# Fitting a minibinder to a bacterial amino acid-binding protein

The surface this binder covers is a stretch of beta strands and adjoining loops, where aromatic and aliphatic side chains lie among polar and charged ones. It belongs to a bacterial amino acid-binding protein, possibly a single domain of it.

Target sequence: MKLNQLSVFLENKPGRLSHPCKALAEAGINLLTLSLADTQQFGILRLIVRDWEKARDVLTQAGCVVRVTEVVAIEVADRPGGLEEVLKVIEAEGVNIEYMYAFTFRSHDRAVLVFRFDAPDAAIKTLQAKGVNVLQDVELYKLVEQ

Starting minibinder, 78 residues: GEEEALRRLAAYLRSLIERRKIDASLPEVDDEFVLVVRRNGKTTIPAFKRSPRALVRAFRRLGLLTKADEREVERFLR

Every structure and binding effect described here is a computational prediction, not a measurement.

At the start, binder strand residues P27, V29, V34, V36 and I45 cover target F9, F42, I44 and V65. Binder D30 reaches from a loop to target S7, R46, T69 and Y99, while binder E32 pairs with target R67. Each round mutates the best design so far, called the reference.

## Round 1: D30I+I45L+A47Q

Q: Does this variant bind more tightly or more loosely than the reference?

A: More loosely, by prediction, so it is dropped. The mutations remove the binder carboxylate that bonds to target S7, R46 and Y99, reshape the side chain against target F9 and V65, and enlarge a third-strand alanine. Losing the polar bonds may be the cost, but the variant has no reliable modelled placement.

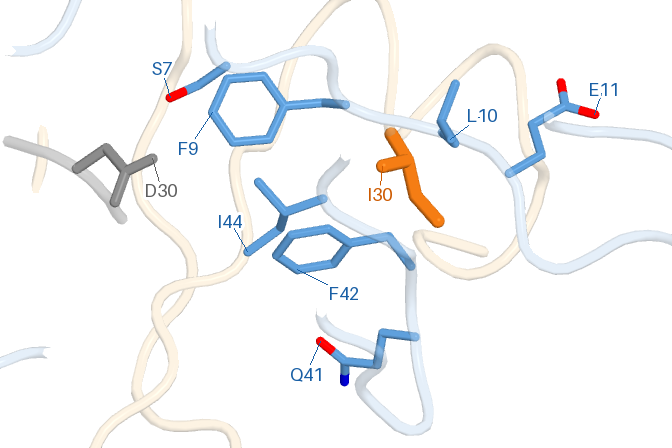
D30I laid onto the earlier pose, with the old side chain gray, the new one orange and target residues, including S7, F9 and I44, blue. In every panel, a dashed line is a polar contact in that particular model; the description keeps to bonds found in a majority of the models.

## Round 2: E32Y+N40G+L62H

Q: Do these mutations reduce affinity?

A: No, predicted affinity is about level, and the reference stays. On the binder's second strand, Y32 gives up a salt bridge to target R67 but lies against R67 and V68, hydrogen bonding to the V68 backbone. The backbone bond to target R67 passes from binder F48 to A47. These trades may cancel out. Binder positions 40 and 62 make no lasting contact.

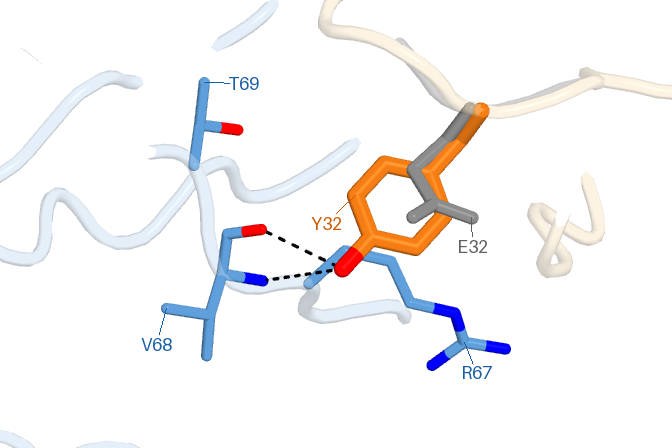
E32Y beside target R67, V68 and T69.

## Round 3: E32D+T43F+I45A

Q: Good idea or bad idea for binding?

A: Neither, really: computed binding holds steady, and nothing is kept. Binder D32 preserves the salt bridge to target R67. On the third strand, F43 touches target L10 as well as E11, while the smaller A45 loses target F9. The binder shifts, and packing gained in one place perhaps offsets packing lost in another.

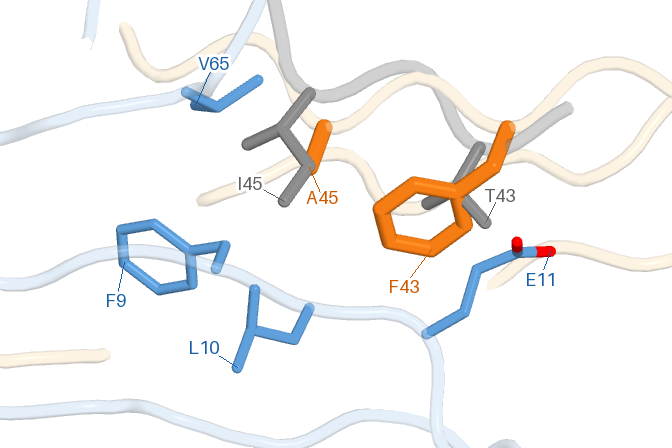
T43F+I45A near target F9, L10, E11 and V65, with the old binder laid onto the new pose.

## Round 4: L16R+P27H

Q: Would swapping to this variant improve our binder?

A: Yes, a predicted improvement, and it becomes the reference. On the first strand, proline touches only target F42, whereas histidine also reaches Q41. Removing proline also frees a backbone NH, which generally suits a strand. Binder D30 switches its salt bridge from target R46 to R116, and binder S25 loses its bond to target Q41. Since helical R16 has no stable target contact, P27H is the likelier contributor, though it is not tested alone.

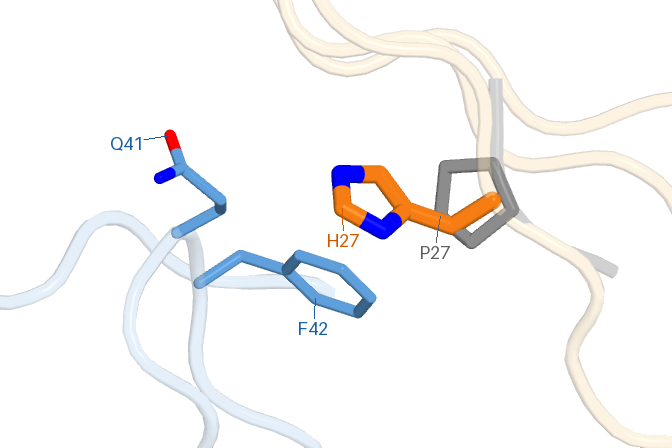
P27H beside target Q41 and F42.

## Round 5: D30L+E32Q+K49P

Q: Is this variant expected to keep, gain or lose binding?

A: It is expected to lose a great deal, and is discarded. Binder D30 and E32 form salt bridges with target R116 and R67 in the reference, and both replacements are uncharged. Proline also constrains a loop that grazes target R67. No dependable arrangement emerges, so blaming the lost charges is an inference.

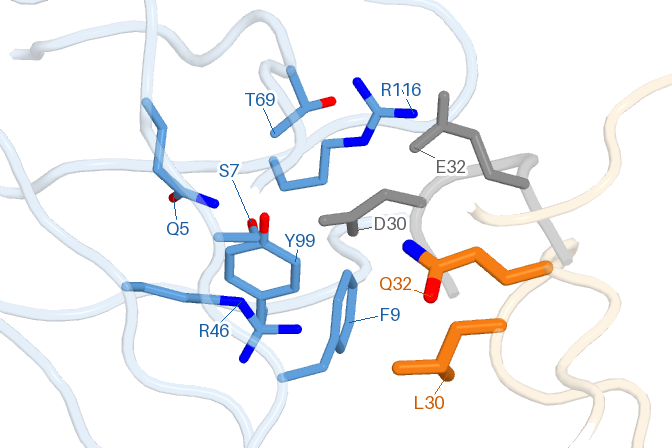
D30L+E32Q laid onto the earlier pose, near target R46, T69, Y99 and R116.

## Round 6: E32Y+F33L+P46A

Q: Tighter or looser than the reference?

A: Tighter, in the prediction, and all three mutations carry forward. Binder Y32 again rests on target R67 and V68 and bonds to the V68 backbone. Binder A47 gains a backbone bond to target R67, and D30 a hydrogen bond to target T69. Neither L33 nor A46 steadily touches the target. Because E32Y brings no net gain with its round 2 companions, context seems to matter, perhaps through how the binder's strands settle.

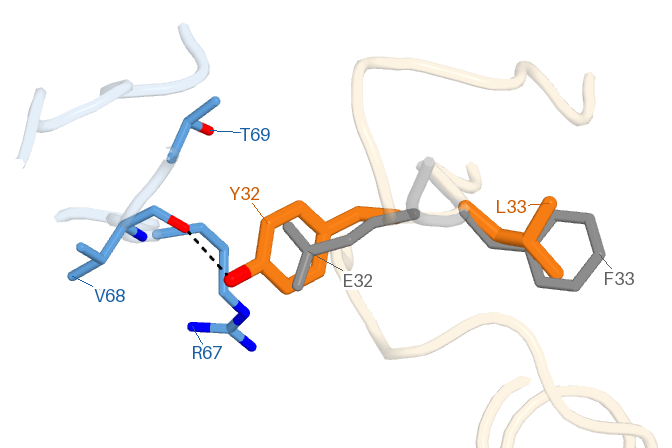
E32Y+F33L with target R67, V68 and T69.

## Round 7: R8A+S51T+V73A

Q: Does this set lower affinity?

A: No, modelled affinity is essentially unchanged, and the reference stands. These binder positions, in the first helix, a loop and the third helix, have no persistent target contact before or after, which fits the result.

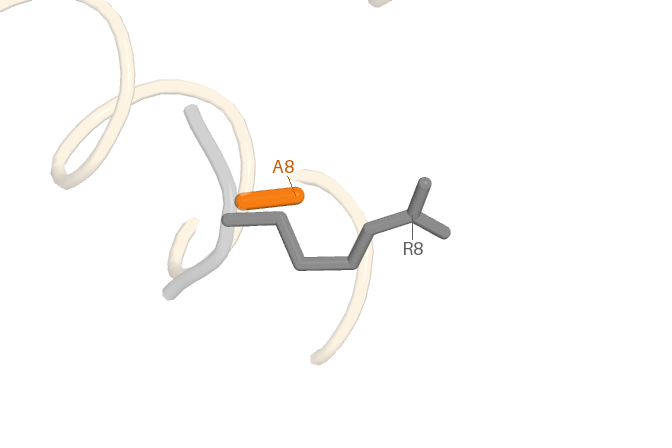
R8A, with no target residue close enough to draw.

## Round 8: Y32N+F48L

Q: Is this pair a good move for binding?

A: No, predicted binding drops, and the pair is left behind. Binder N32 hydrogen bonds to target R67 but loses tyrosine's hold on V68, and binder A47 loses its backbone bond to R67. Position 48 only brushes target R67 either way. Asparagine may be too short to do the ring's job.

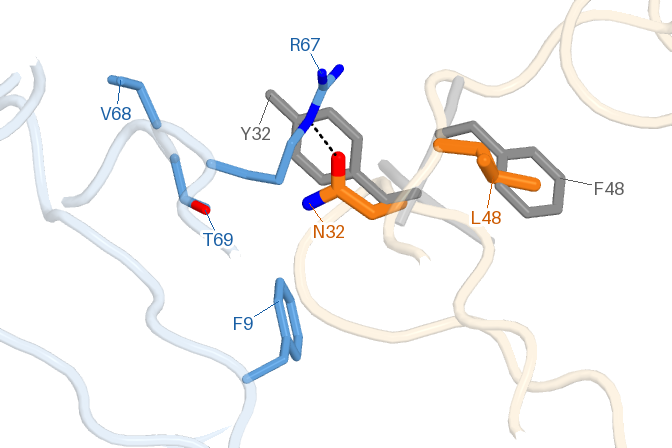
Y32N+F48L near target F9, R67, V68 and T69.

## Round 9: V29L+Y32W+A47L

Q: Would this variant be an upgrade?

A: No, it is a large predicted setback and is not adopted. All three side chains grow at occupied sites: binder V29 against target F9, F42 and I44, Y32 against target R67 and V68, and A47 against target F9 and R67. Crowding is plausible, but there is no trustworthy placement to show where.

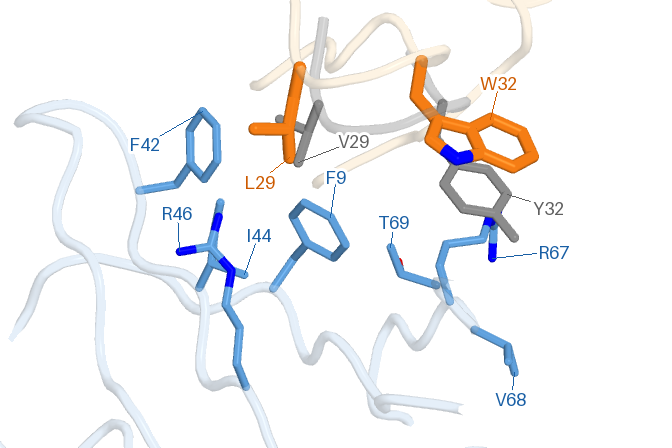
V29L+Y32W with target F9, F42, I44, R67 and V68.

## Round 10: S25H+D30Y+R38E

Q: Should we expect binding to hold, rise or fall?

A: It is predicted to fall sharply, so the reference remains. A bulky ring replaces binder D30, which hydrogen bonds to target T69 and Y99. R38E reverses the charge of a second-strand residue that donates hydrogen bonds to target Q41, while binder S25 only skims Q41. Either of the first two changes could hurt, and the new contacts are uncertain.

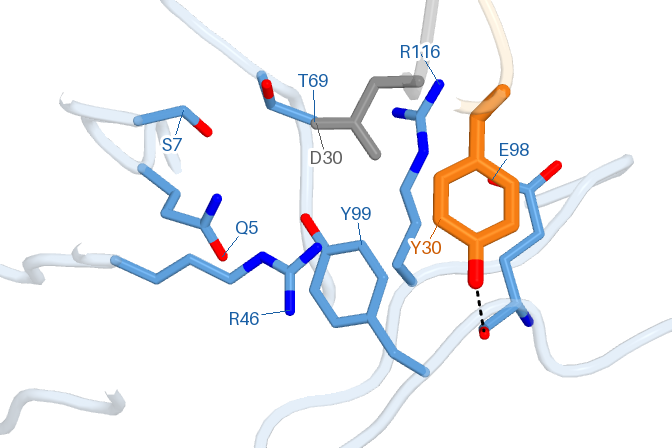
D30Y among target S7, R46, T69, E98, Y99 and R116.

## Round 11: K21G+H27F+K49D

Q: Does this variant hold the target more tightly or more loosely?

A: More loosely, as computed, and it is set aside. Binder F27 covers target Q41 and F42 just as histidine does, and loop positions 21 and 49 stay off the interface. Binder A47 no longer leans on target R67, but the contacts do not clearly explain the loss.

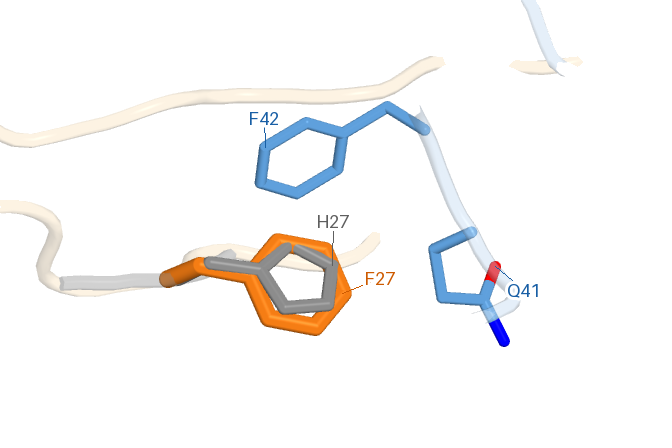
H27F beside target Q41 and F42.

## Round 12: H27T+D30N+D31I

Q: Do these mutations cost affinity?

A: Yes, predicted affinity falls steeply, and none is retained. Binder T27 keeps target F42 but loses Q41. N30 leaves target T69 and Y99 for E98 and R116, and I31 cannot form the salt bridge that D31 makes with target R116. Asparagine is close to aspartate in size, which hints that charge matters at binder position 30.

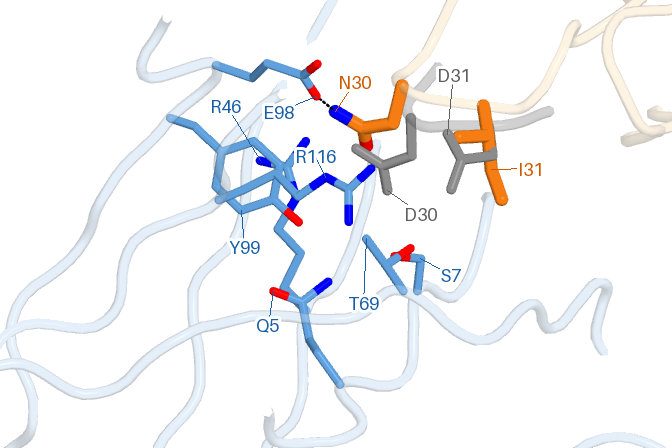
D30N+D31I near target T69, E98, Y99 and R116.

## Round 13: G1S+V29A+D31G

Q: Good or bad for binding?

A: Good: modelled affinity rises, making this the reference. Binder A29 keeps target F42 but releases F9 and I44, and G31 gives up the salt bridge to target R116. Between them, D30 trades side-chain hydrogen bonds with target T69 and Y99 for ones with Q5 and S7, and moves away from the like-charged target E98. Smaller neighbours and a more flexible loop may let the aspartate seat better. Binder S1 has no steady contact.

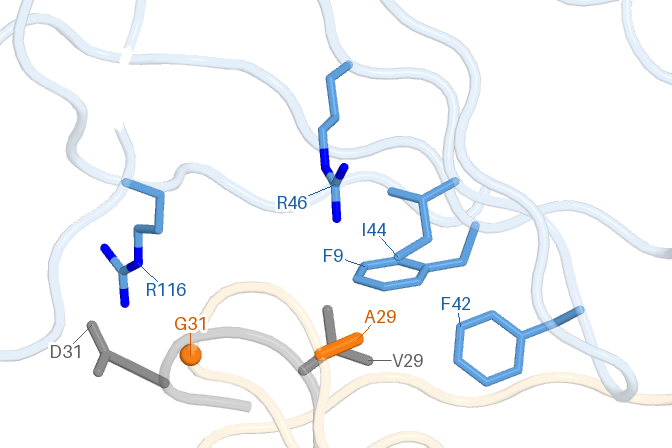
V29A+D31G with target F9, F42, I44, R46 and R116.

## Round 14: Y12L+N40G+L77V

Q: Would trading the reference for this variant help?

A: No, the prediction is a lateral change, so there is no trade. Binder positions 12 and 77 sit in helices and 40 in a loop, and neither their old nor their new side chains consistently meet the target.

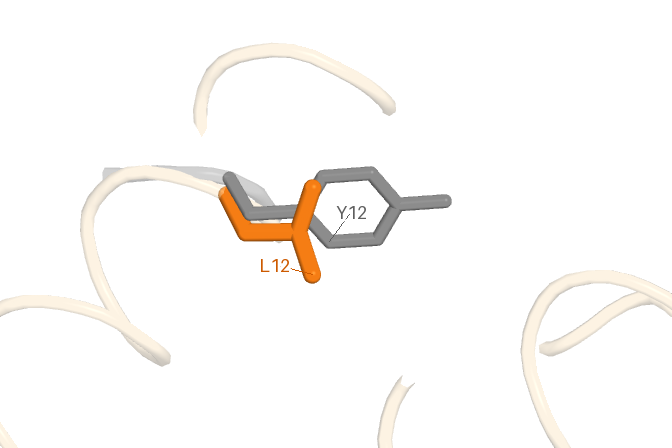
Y12L, with no target residue near enough to show.

## Round 15: S25A+A47N+F48I

Q: Is binding likely to be kept, gained or lost?

A: Lost, by a wide predicted margin, and the reference is unchanged. Binder S25 and F48 are marginal contacts, whereas A47 sits on target F9 and bonds through its backbone to target R67. A larger, polar asparagine may spoil that close approach, although the variant cannot be placed with confidence.

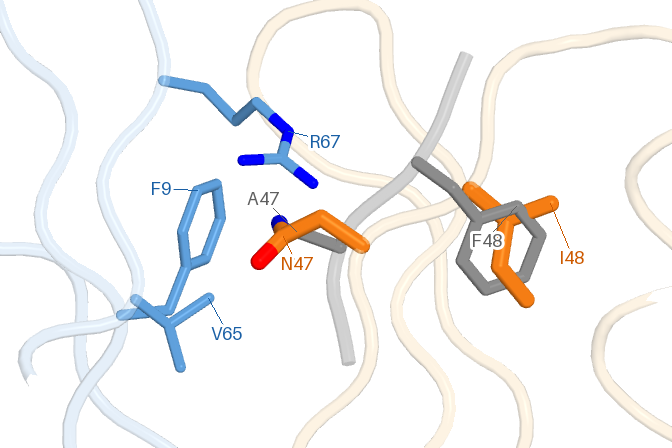
A47N+F48I near target F9, V65 and R67.

## Round 16: V36Q+R38S+A47D

Q: Is the result a tighter binder or a looser one?

A: A far looser one, by prediction, and it is rejected. Binder V36 and A47 lie on target F42 and F9, rings that probably make poor partners for a polar amide and a carboxylate. Serine is also likely too short to replace the bonds from binder R38 to target Q41. No reliable structure separates these explanations.

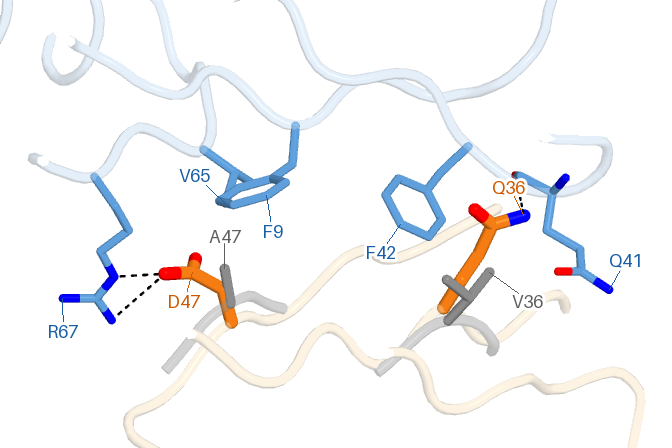
V36Q+A47D with target F9, Q41, F42, V65 and R67.

## Round 17: D30Q+Y32I+F48A

Q: Does this combination reduce affinity?

A: Yes, computed affinity drops greatly, and the reference holds. Glutamine lengthens and neutralizes binder D30, which now bonds to target Q5, S7 and R46. Isoleucine removes the ring lying on target R67 and V68, while F48A trims a peripheral contact. The first two seem the likelier causes, but the variant's position on the target is unresolved.

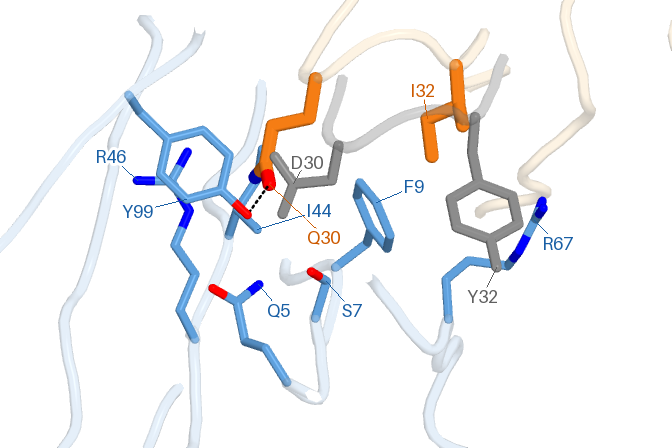
D30Q+Y32I near target Q5, S7, R46, R67 and Y99.

## The resulting design

The best design comes from round 13 and carries G1S+L16R+P27H+V29A+D31G+E32Y+F33L+P46A. It is predicted to bind far better than the start, with a confidently modelled interface.

Final sequence: SEEEALRRLAAYLRSRIERRKIDASLHEADGYLVLVVRRNGKTTIAAFKRSPRALVRAFRRLGLLTKADEREVERFLR

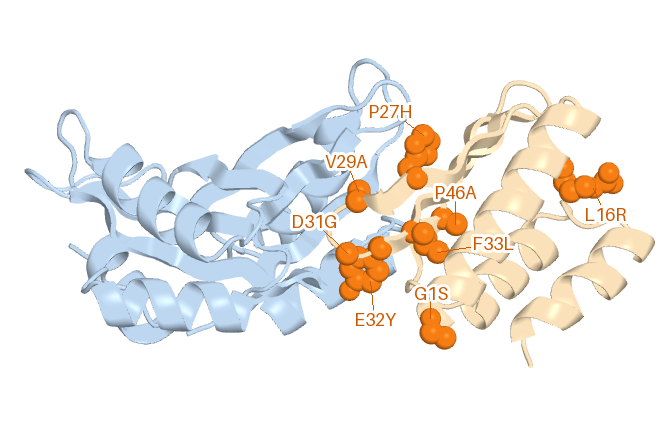
The whole final complex, with the target pale blue, the binder pale orange and side chains that differ from the start as orange spheres.

## What this target wants from a binder

Mutations always come in groups here, so preferences at single positions are inferences. Most consistently, the predictions favor aspartate at binder position 30, hydrogen bonded to target Q5 and S7 and paired with R46. Every variant replacing it fares worse, and the best design flanks it with small residues, A29 and G31.

The predictions also favor tyrosine at binder position 32, lying along target R67 and V68, though acidic residues are workable there. Alanine suits position 47, where the binder meets target F9 and bonds through its backbone to R67. Binder H27, V34 and V36 cover target F42, with V34 also on F9. Binder R38 donates hydrogen bonds to target Q41, and T43 and I45 meet target E11.

The changes to avoid are those that accompany predicted losses: removing the charge at binder position 30, enlarging 47, replacing R38, or swapping the small hydrophobic residues on the target's phenylalanines for polar ones. Rounds that change only positions away from the interface make little predicted difference.